The starting design is a 73-residue helical minibinder, and the prediction finds no dependable way to seat it on its target, the damage-inducible protein DinB from Hymenobacter.

Starting design: GEFERLKDEARRVAARLDEGESEQSVAKQLGVIFMQAINVLSDPQEVYEKMKEALPGLTDADFNIAYFNYQMQ

Target: MHTSSLQQNILAELDHELAVTRKVLARVPEDQFQYQPHPKSMKLGQLASHIVNLLAFKQLFVDKDERDFLDTNAPKPGPSPTTSAELLARFDQYSASLRQALQASDDEKLTQPFQLRRGEQVLMNRPKGAALRIMGLNHSIHHRGQLTVYLRLLDIPVPGVYGPSADETGSF

Folding the sequences together gives this model.
């Protein structure tokens, strides 16, 4: 009996979930980026950009051993996309970079700790693979769920994610 | 408007340091206010610049924590 490695399992999950996320992001119209369902909620464009930017954070869990909240020299993301084409291009760029970084890793690397810190205070210490799945992948799926509600509220057809939606067949 | 209300709230929270409230508690409360302010203005850098004017003691590190919390919401 042959079992898949941790890295191979995360790669397979990543490939599936990113393809589905891309379909949902492709439905986001740039002329609605300012739509906001509630003052305490993100605007549509913010939410879509946030999903894309989480791909850069996923890479941090693979490439780095820590993130210190007090580090003012950390690279900052560039300006948010202002068009749907730019949004998707950024998604594709970050997806490819993350996939490549994960392909270059191995199970030994993914079992090493990742720390979130505030200076000397450790706020979280988890294996990189677990941090990637919980804080990156599942986090983006959470927001993708929110994004489908925004699309519904705007009367935009919602893709089937796992199973069908009221508009379309599913994507297993 | 709503951003000005949040600025006033941030000023009041920051003043609690002078009243003996812990830095950790004040930082947590400011983080919540900054997250709401970013949702209002849709521009984290603009929020930082405008909040820094209202809170001259605000450090880049304080804002980096608030911005990280926004990114992780």
């Amino acid at each position: 009996m042959h079992t898949s490695s941790l890295q191979q399992n995360i790669l397979a999950e990543l490939d599936h979930e990113l393809a589905v996320t891309r379909k949902v992001l492709a439905r986001v119209p740039e002329d609605q980026f300012q739509y906001q369902p509630h003052p305490k909620s993100m605007k549509l464009g913010q939410l879509a950009s946030h999903i894309v930017n989480l791909l850069a954070f996923k890479q941090l869990f693979v490439d780095k051993d820590e993130r210190d909240f007090l580090d003012t020299n950390a690279p900052k993301p560039g300006p948010s996309p202002t068009t749907s084409a730019e949004l998707l291009a950024r998604f594709d760029q970050y997806s490819a970079s993350l996939r490549q970084a994960l392909q270059a890793s191995d199970d030994e690397k993914l079992t090493q700790p990742f720390q979130l810190r505030r200076g000397e205070q450790v706020l979280m210490n988890r294996p990189k693979g677990a941090a990637l799945r919980i804080m990156g992948l599942n986090h983006s799926i959470h927001h993708r769920g929110q994004l489908t509600v925004y699309l519904r509220l705007l009367d935009i057809p919602v893709p089937g994610v796992y199973g069908p939606s009221a508009d379309e067949t599913g994507s297993f | 408007g709503e951003f000005e209300r949040l600025k006033d709230e941030a000023r009041r929270v920051a003043a609690r340091l002078d009243e003996g409230e812990s830095e950790q508690s004040v930082a947590k409360q400011l983080g919540v206010i900054f997250m709401q302010a970013i949702n209002v203005l849709s521009d984290p850098q603009e929020v930082y610049e405008k909040m820094k004017e209202a809170l001259p003691g605000l450090t880049d590190a304080d804002f980096n924590i608030a911005y990280f919390n926004y990114q992780m919401q």

All structures and binding outcomes here are computed, not measured. Each mutant is made from, and compared with, the best design so far, called the reference. At first that is the starting design.

Is Phe68→Ser, in the binder's fourth helix, worth making?

Prediction: Not for binding, which is expected to stay about the same. Phe68 has no reliable contacts in the unplaced reference, whereas the small, polar Ser68 lies against target Phe69 and hydrogen-bonds to target Arg118. These contacts bring no clear advantage, so phenylalanine stays.

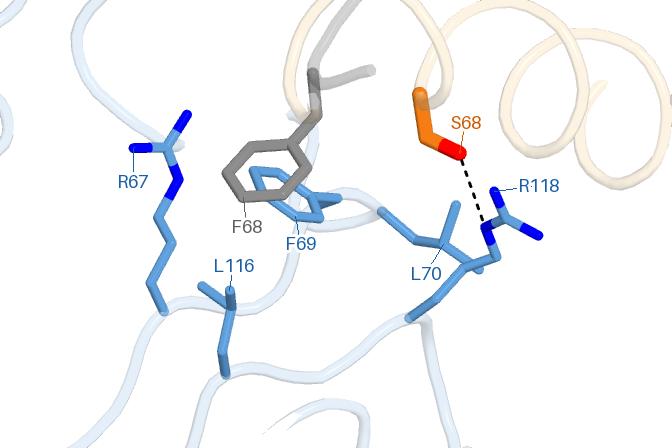
Phe68→Ser with target Phe69, Leu116 and Arg118, the old side chain in gray, the new one in orange and target residues in blue. Only one of the repeated predictions is pictured each time, with dashes for its possible hydrogen bonds; some don't hold up in repeat predictions, and the text doesn't count them.

Does Met72→Ser, near the end of that helix, make a better binder?

Prediction: No, a worse one in the model. A flexible, hydrophobic side chain gives way to a short, polar one. Lost nonpolar surface may matter, but neither design docks clearly enough to tell.

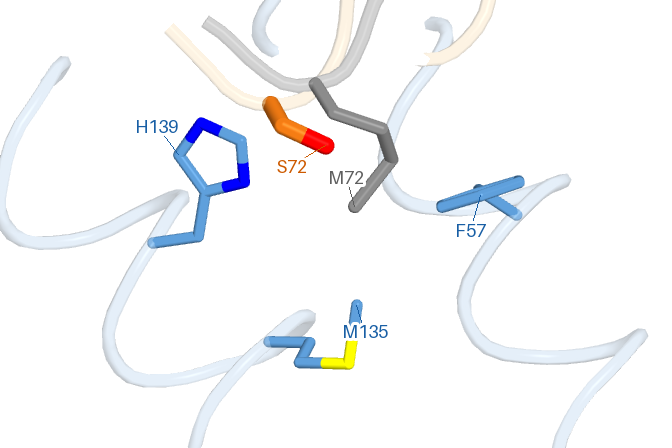
Met72→Ser with target Phe57, Met135 and His139.

Is the binder worse after Asn64→Ile, also in the fourth helix?

Prediction: Yes, it is expected to bind worse. Isoleucine replaces a hydrogen-bonding amide with a branched hydrocarbon. The placement is uncertain before and after, so no particular contact accounts for the decline.

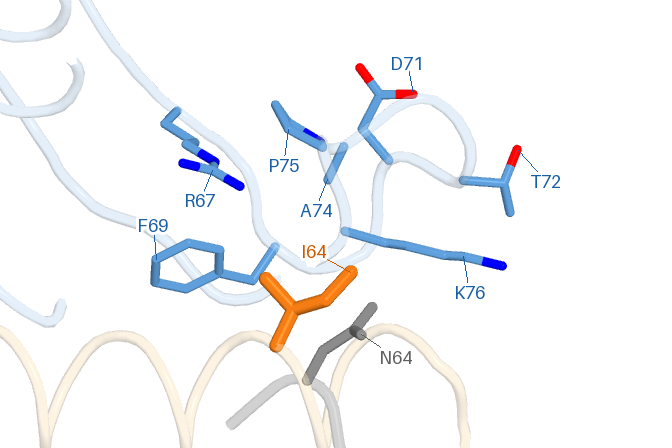
Asn64→Ile with target Arg67, Phe69 and Thr72.

What about Ile65→Val, one position along the binder: is it worth it?

Prediction: Not for binding; little change is expected. Valine keeps the branched, hydrophobic character with one carbon fewer. The binder still lacks a settled position, and the reference keeps Ile65.

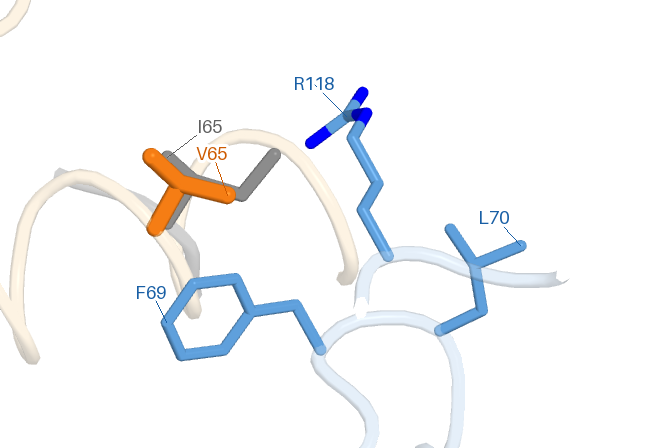
Ile65→Val with target Phe69, Leu70 and Arg118.

Does Asn64→Tyr improve the binder?

Prediction: No, modelled binding gets worse. Tyrosine can hydrogen-bond as asparagine does, but from the tip of a large ring. Neither residue has trustworthy contacts to explain the difference.

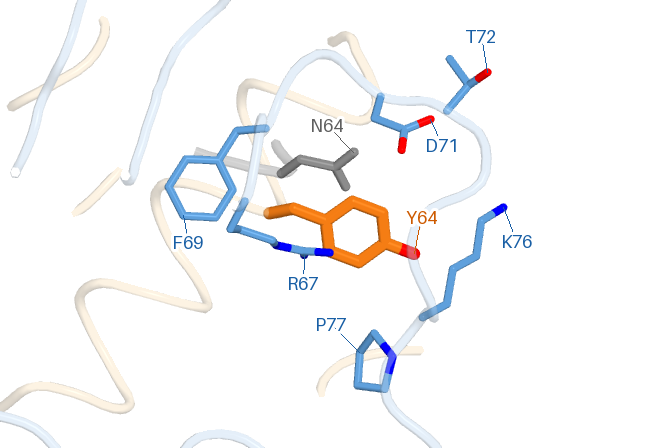
Asn64→Tyr with target Phe69, Lys76 and Pro77.

Is a mutant with Ser42→Gln and Asp60→Thr a worse binder than the reference?

Prediction: Yes, it is predicted to bind worse. One mutation lengthens a polar side chain in the loop after the binder's second helix, and the other removes a negative charge from its fourth. Without a dependable complex or separate mutants, neither can be singled out.

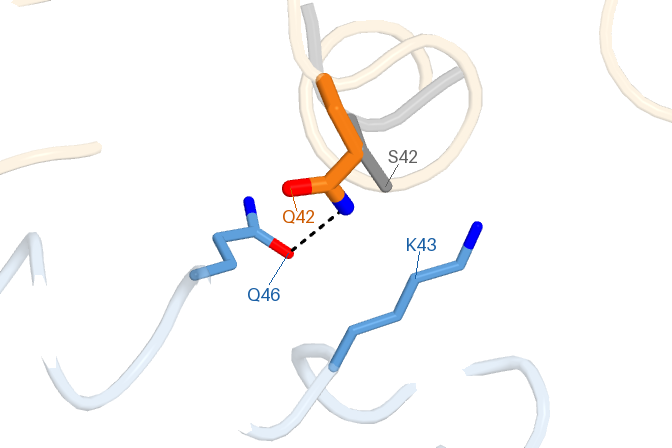
Ser42→Gln with target Lys43 and Gln46.

Would Asn64→Phe be worthwhile for the binder?

Prediction: Probably not; binding is predicted to fall. Again there is no firm interface to inspect. Isoleucine, tyrosine and phenylalanine all trail asparagine, which suggests that this position prefers a smaller, polar side chain.

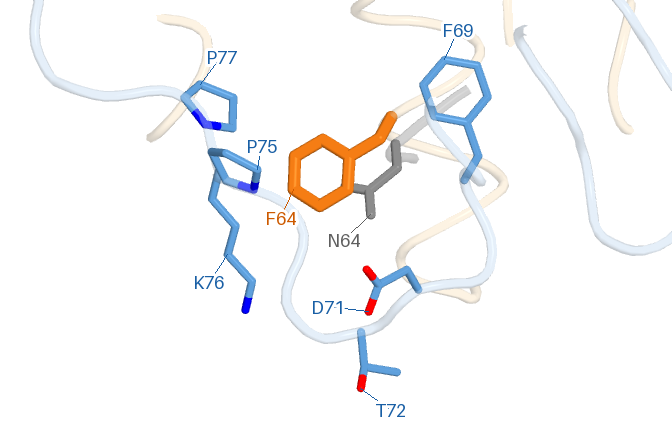
Asn64→Phe with target Phe69, Pro75 and Pro77.

Do Tyr70→Arg and Gln73→Ile together make a better binder?

Prediction: No, the computed result is a worse one. The pair trades an aromatic ring in the fourth helix for a positive charge and makes the binder's last residue hydrophobic. Docking remains unresolved, leaving the cause open, and the starting design remains the reference.

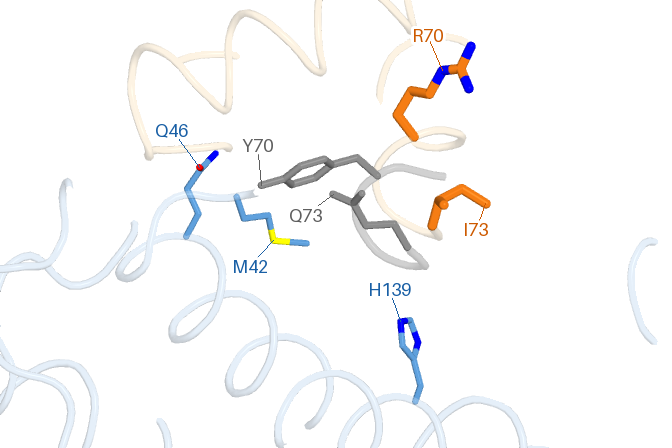
Tyr70→Arg and Gln73→Ile with target Met42, Gln46 and His139.

Is the binder worse after Pro44→Gln, in its third helix, and Gln71→Trp, in its fourth?

Prediction: No, it is predicted to bind far better. Where the reference has no defined seat, this mutant does. Binder Gln44 hydrogen-bonds to target Asn53 and to the backbone of target Gly78, rests against target Pro77, and uses its own backbone to bond to target Ser80. Binder Trp71 lies against target Leu54.

Proline has neither a polar side chain nor a backbone NH, so glutamine plausibly suits this target loop by offering hydrogen bonds that proline cannot. Tryptophan adds hydrophobic contact, and this mutant alone cannot divide the credit. Both mutations enter the new reference.

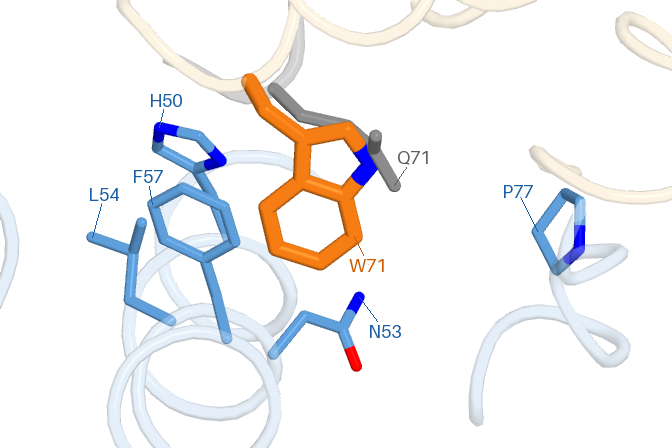
Gln71→Trp with target His50, Asn53, Leu54 and Phe57.

On this reference, is Asn64→Ile worth making?

Prediction: Probably not; binding is predicted to fall sharply. Binder Asn64 sits against target Phe69, and with isoleucine the whole placement becomes uncertain. An aromatic neighbor might seem to invite a hydrophobic partner, but a side chain branching so near the backbone may fit poorly here.

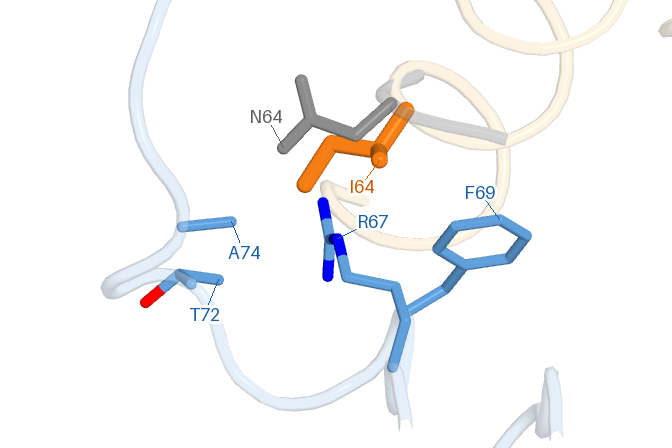
Asn64→Ile with target Arg67, Phe69, Thr72 and Ala74.

Does Asp43→Tyr, in the loop before the third helix, make a better binder?

Prediction: No, a far worse one in the model. Binder Asp43 hydrogen-bonds to the backbone of target Ser80, while the mutant has no reliable docking. A short carboxylate is well suited to accepting such a bond, and a bulky ring probably cannot reproduce the geometry.

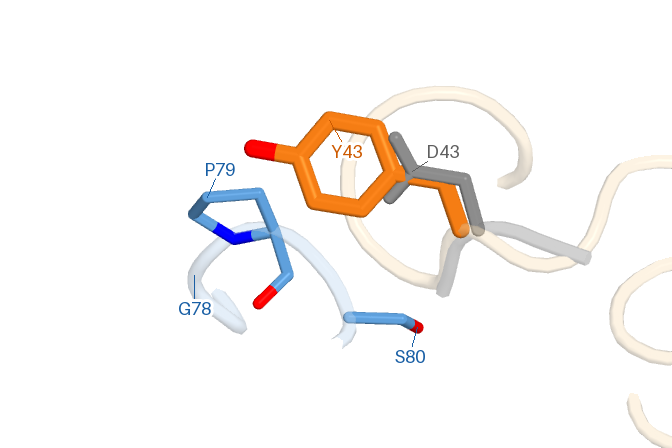
Asp43→Tyr, with the mutant laid onto the reference's pose, beside target Gly78, Pro79 and Ser80.

Is the binder worse after Ala61→Leu, early in its fourth helix?

Prediction: Yes, it is expected to bind much worse. Binder Ala61 nestles against target Phe69 and Leu70, and leucine leaves the complex ill defined. The likely reason is space: a methyl group allows a close approach that a larger side chain would obstruct.

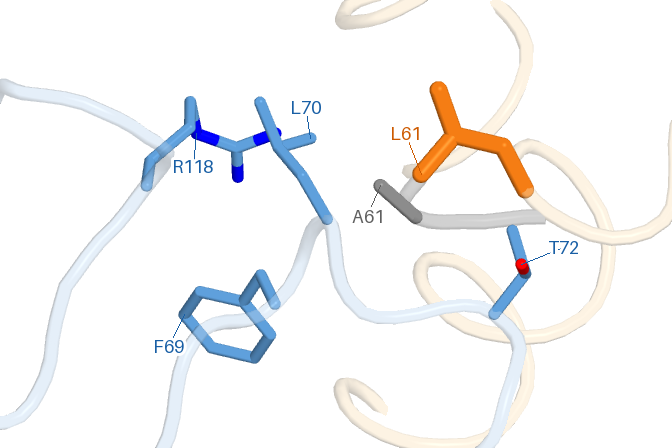
Ala61→Leu with target Phe69, Leu70 and Arg118.

Consider Gln73→Met at the binder's tip. Is it worth it?

Prediction: Probably, yes. A gain in binding is predicted. The backbone of binder Gln73 hydrogen-bonds to target His139 and His143, whereas that of Met73 keeps only the bond to His143. Elsewhere, binder Asp43 gains contact with target Pro79. A small shift in seating may help, but the contacts do not clearly explain the preference for methionine. Met73 joins the reference.

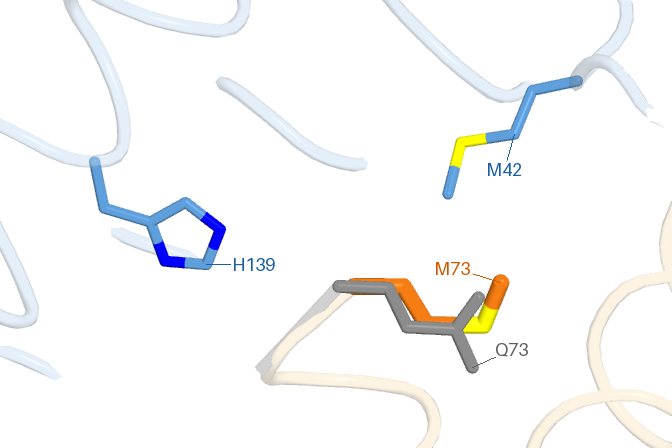
Gln73→Met with target Met42 and His139.

Do Asn39→Glu, in the second helix, and Tyr48→Ser, in the third, improve the binder?

Prediction: No, computed binding is far worse. Binder Asn39 hydrogen-bonds to the backbones of target Ser41 and Lys43 and lies against target Met42 and Lys43. Binder Tyr48 leans on target Lys76 and Pro77. The mutant can no longer be placed with confidence. Glutamate lacks asparagine's side-chain hydrogen-bond donor, and serine lacks tyrosine's broad surface, so either or both could be responsible.

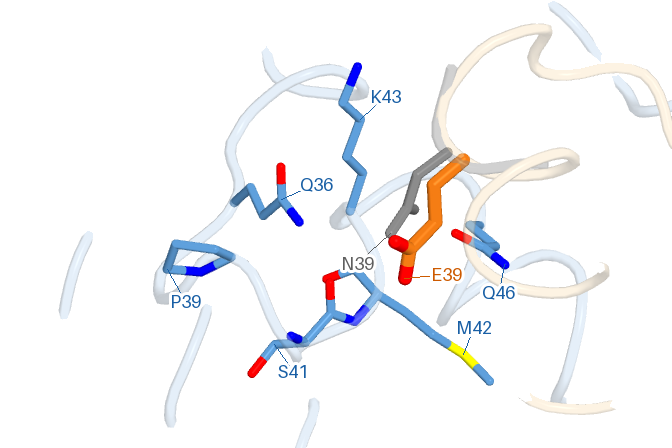
Asn39→Glu, with the mutant laid onto the reference's pose, beside target Ser41, Met42 and Lys43.

Is the binder worse after Ile38→Ser, in its second helix, together with Met72→Ala?

Prediction: Yes, a large loss of binding is expected. In the reference, binder Ile38 presses against target Gln46, and binder Met72 against target Met135 and His139. Their replacements make only backbone hydrogen bonds, Ser38 to target Gln46 and Ala72 to target His139. Binder Asp43 also loses its packing with target Pro79, as does binder Trp71 with target Leu54. Backbone bonds seem a poor substitute for side-chain packing here, though each mutation's share is unknown.

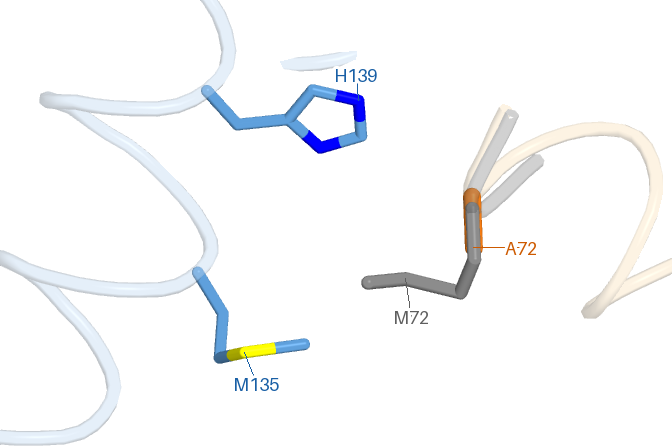
Met72→Ala with target Met135 and His139.

Is Trp71→Gln, which restores the binder's starting residue, worth making?

Prediction: Probably, yes; stronger binding is predicted. Binder Trp71 lies against target Asn53, Leu54 and Phe57, and its backbone bonds to target His50. Gln71 only grazes target His50, Leu54, Arg67 and His139. Its neighbors gain, however: binder Met72 now reaches target Phe57, and the backbone of binder Met73 bonds to target His50.

Removing the large ring may let the end of the helix settle more favorably. The result also suggests that Pro44→Gln drives the earlier gain from the pair, although Met73 has since changed the background. This mutant becomes the reference.

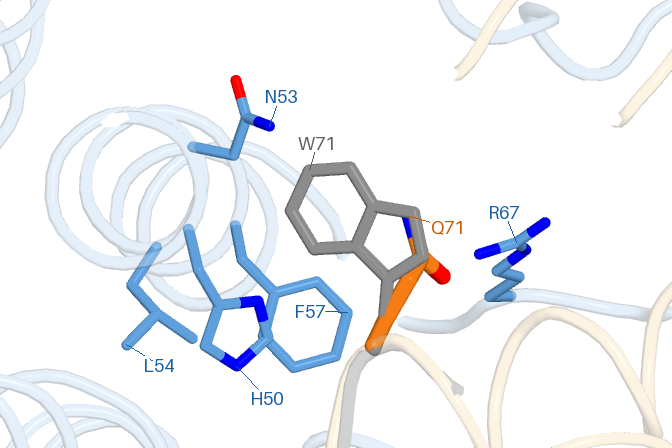
Trp71→Gln with target His50, Leu54, Phe57 and Arg67.

Do Ile38→Val and Tyr48→Met make a better binder?

Prediction: No, a far worse one is predicted. The reference sets binder Ile38 against target Gln46 and binder Tyr48 against target Lys76 and Pro77, but the mutant has no convincing bound arrangement. Both replacements are hydrophobic, so size and shape probably matter at one or both positions. Neither mutation is kept.

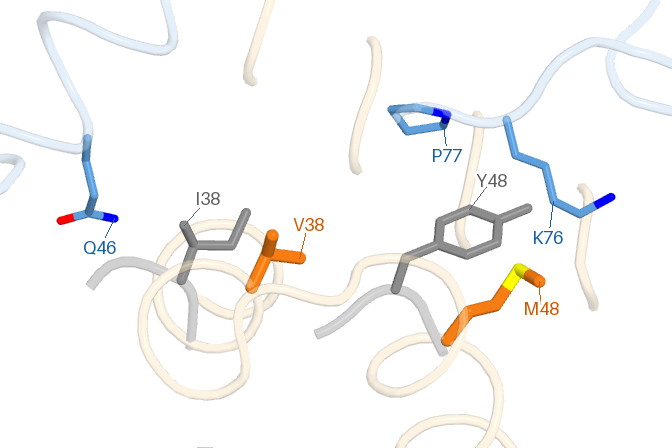
Ile38→Val and Tyr48→Met with target Gln46, Lys76 and Pro77.

The best design overall differs from the start by Pro44→Gln and Gln73→Met. Its interface is modelled with confidence, and it is predicted to bind far better than the starting design.

Final design: GEFERLKDEARRVAARLDEGESEQSVAKQLGVIFMQAINVLSDQQEVYEKMKEALPGLTDADFNIAYFNYQMM

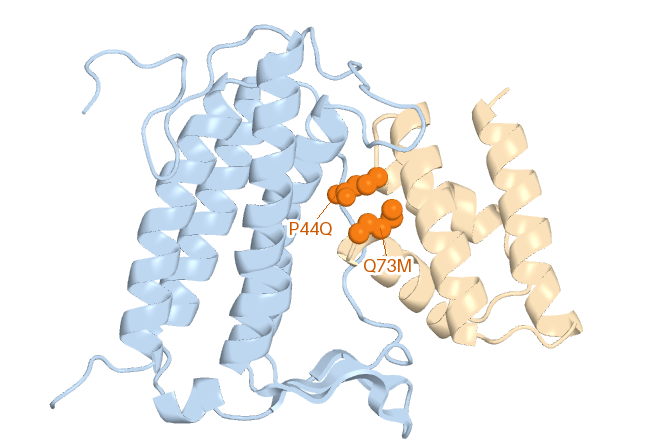
The whole final complex, with the target in pale blue, the binder in pale orange and the side chains that differ from the start as orange spheres.

Against this target, the predictions favor polar side chains that can hydrogen-bond to the backbone of its loops. Glutamine at binder position 44 is the leading example, linking target Asn53 to the loop from Pro77 to Ser80. Binder Asp43 bonds to the same loop, while binder Gln45, Tyr48 and Tyr67 pack along it. At another target loop, binder Asn39 engages Ser41 to Lys43, with binder Met35 and Ile38 nearby against target Met42 and Gln46. The case for isoleucine at 38, an amide at 39 and an aromatic ring at 48 rests on their contacts and on paired mutations.

Along the binder's fourth helix, the predictions favor closely fitted, mostly hydrophobic packing. Small Ala61, compact Asn64, Ile65 and Phe68 gather around target Phe69, and binder Asp62 forms a salt bridge with target Arg118. Binder Met72 supplies a long, flexible side chain for target Phe57 and Met135. Methionine is also preferred to glutamine at binder position 73, though it is the backbone there that meets target His50, His139 and His143.

The predictions disfavor extra bulk at binder positions 43, 61 and 64, tryptophan in place of glutamine at 71, and a short side chain at 72, as well as the combinations that trim Ile38 or remove the ring of Tyr48.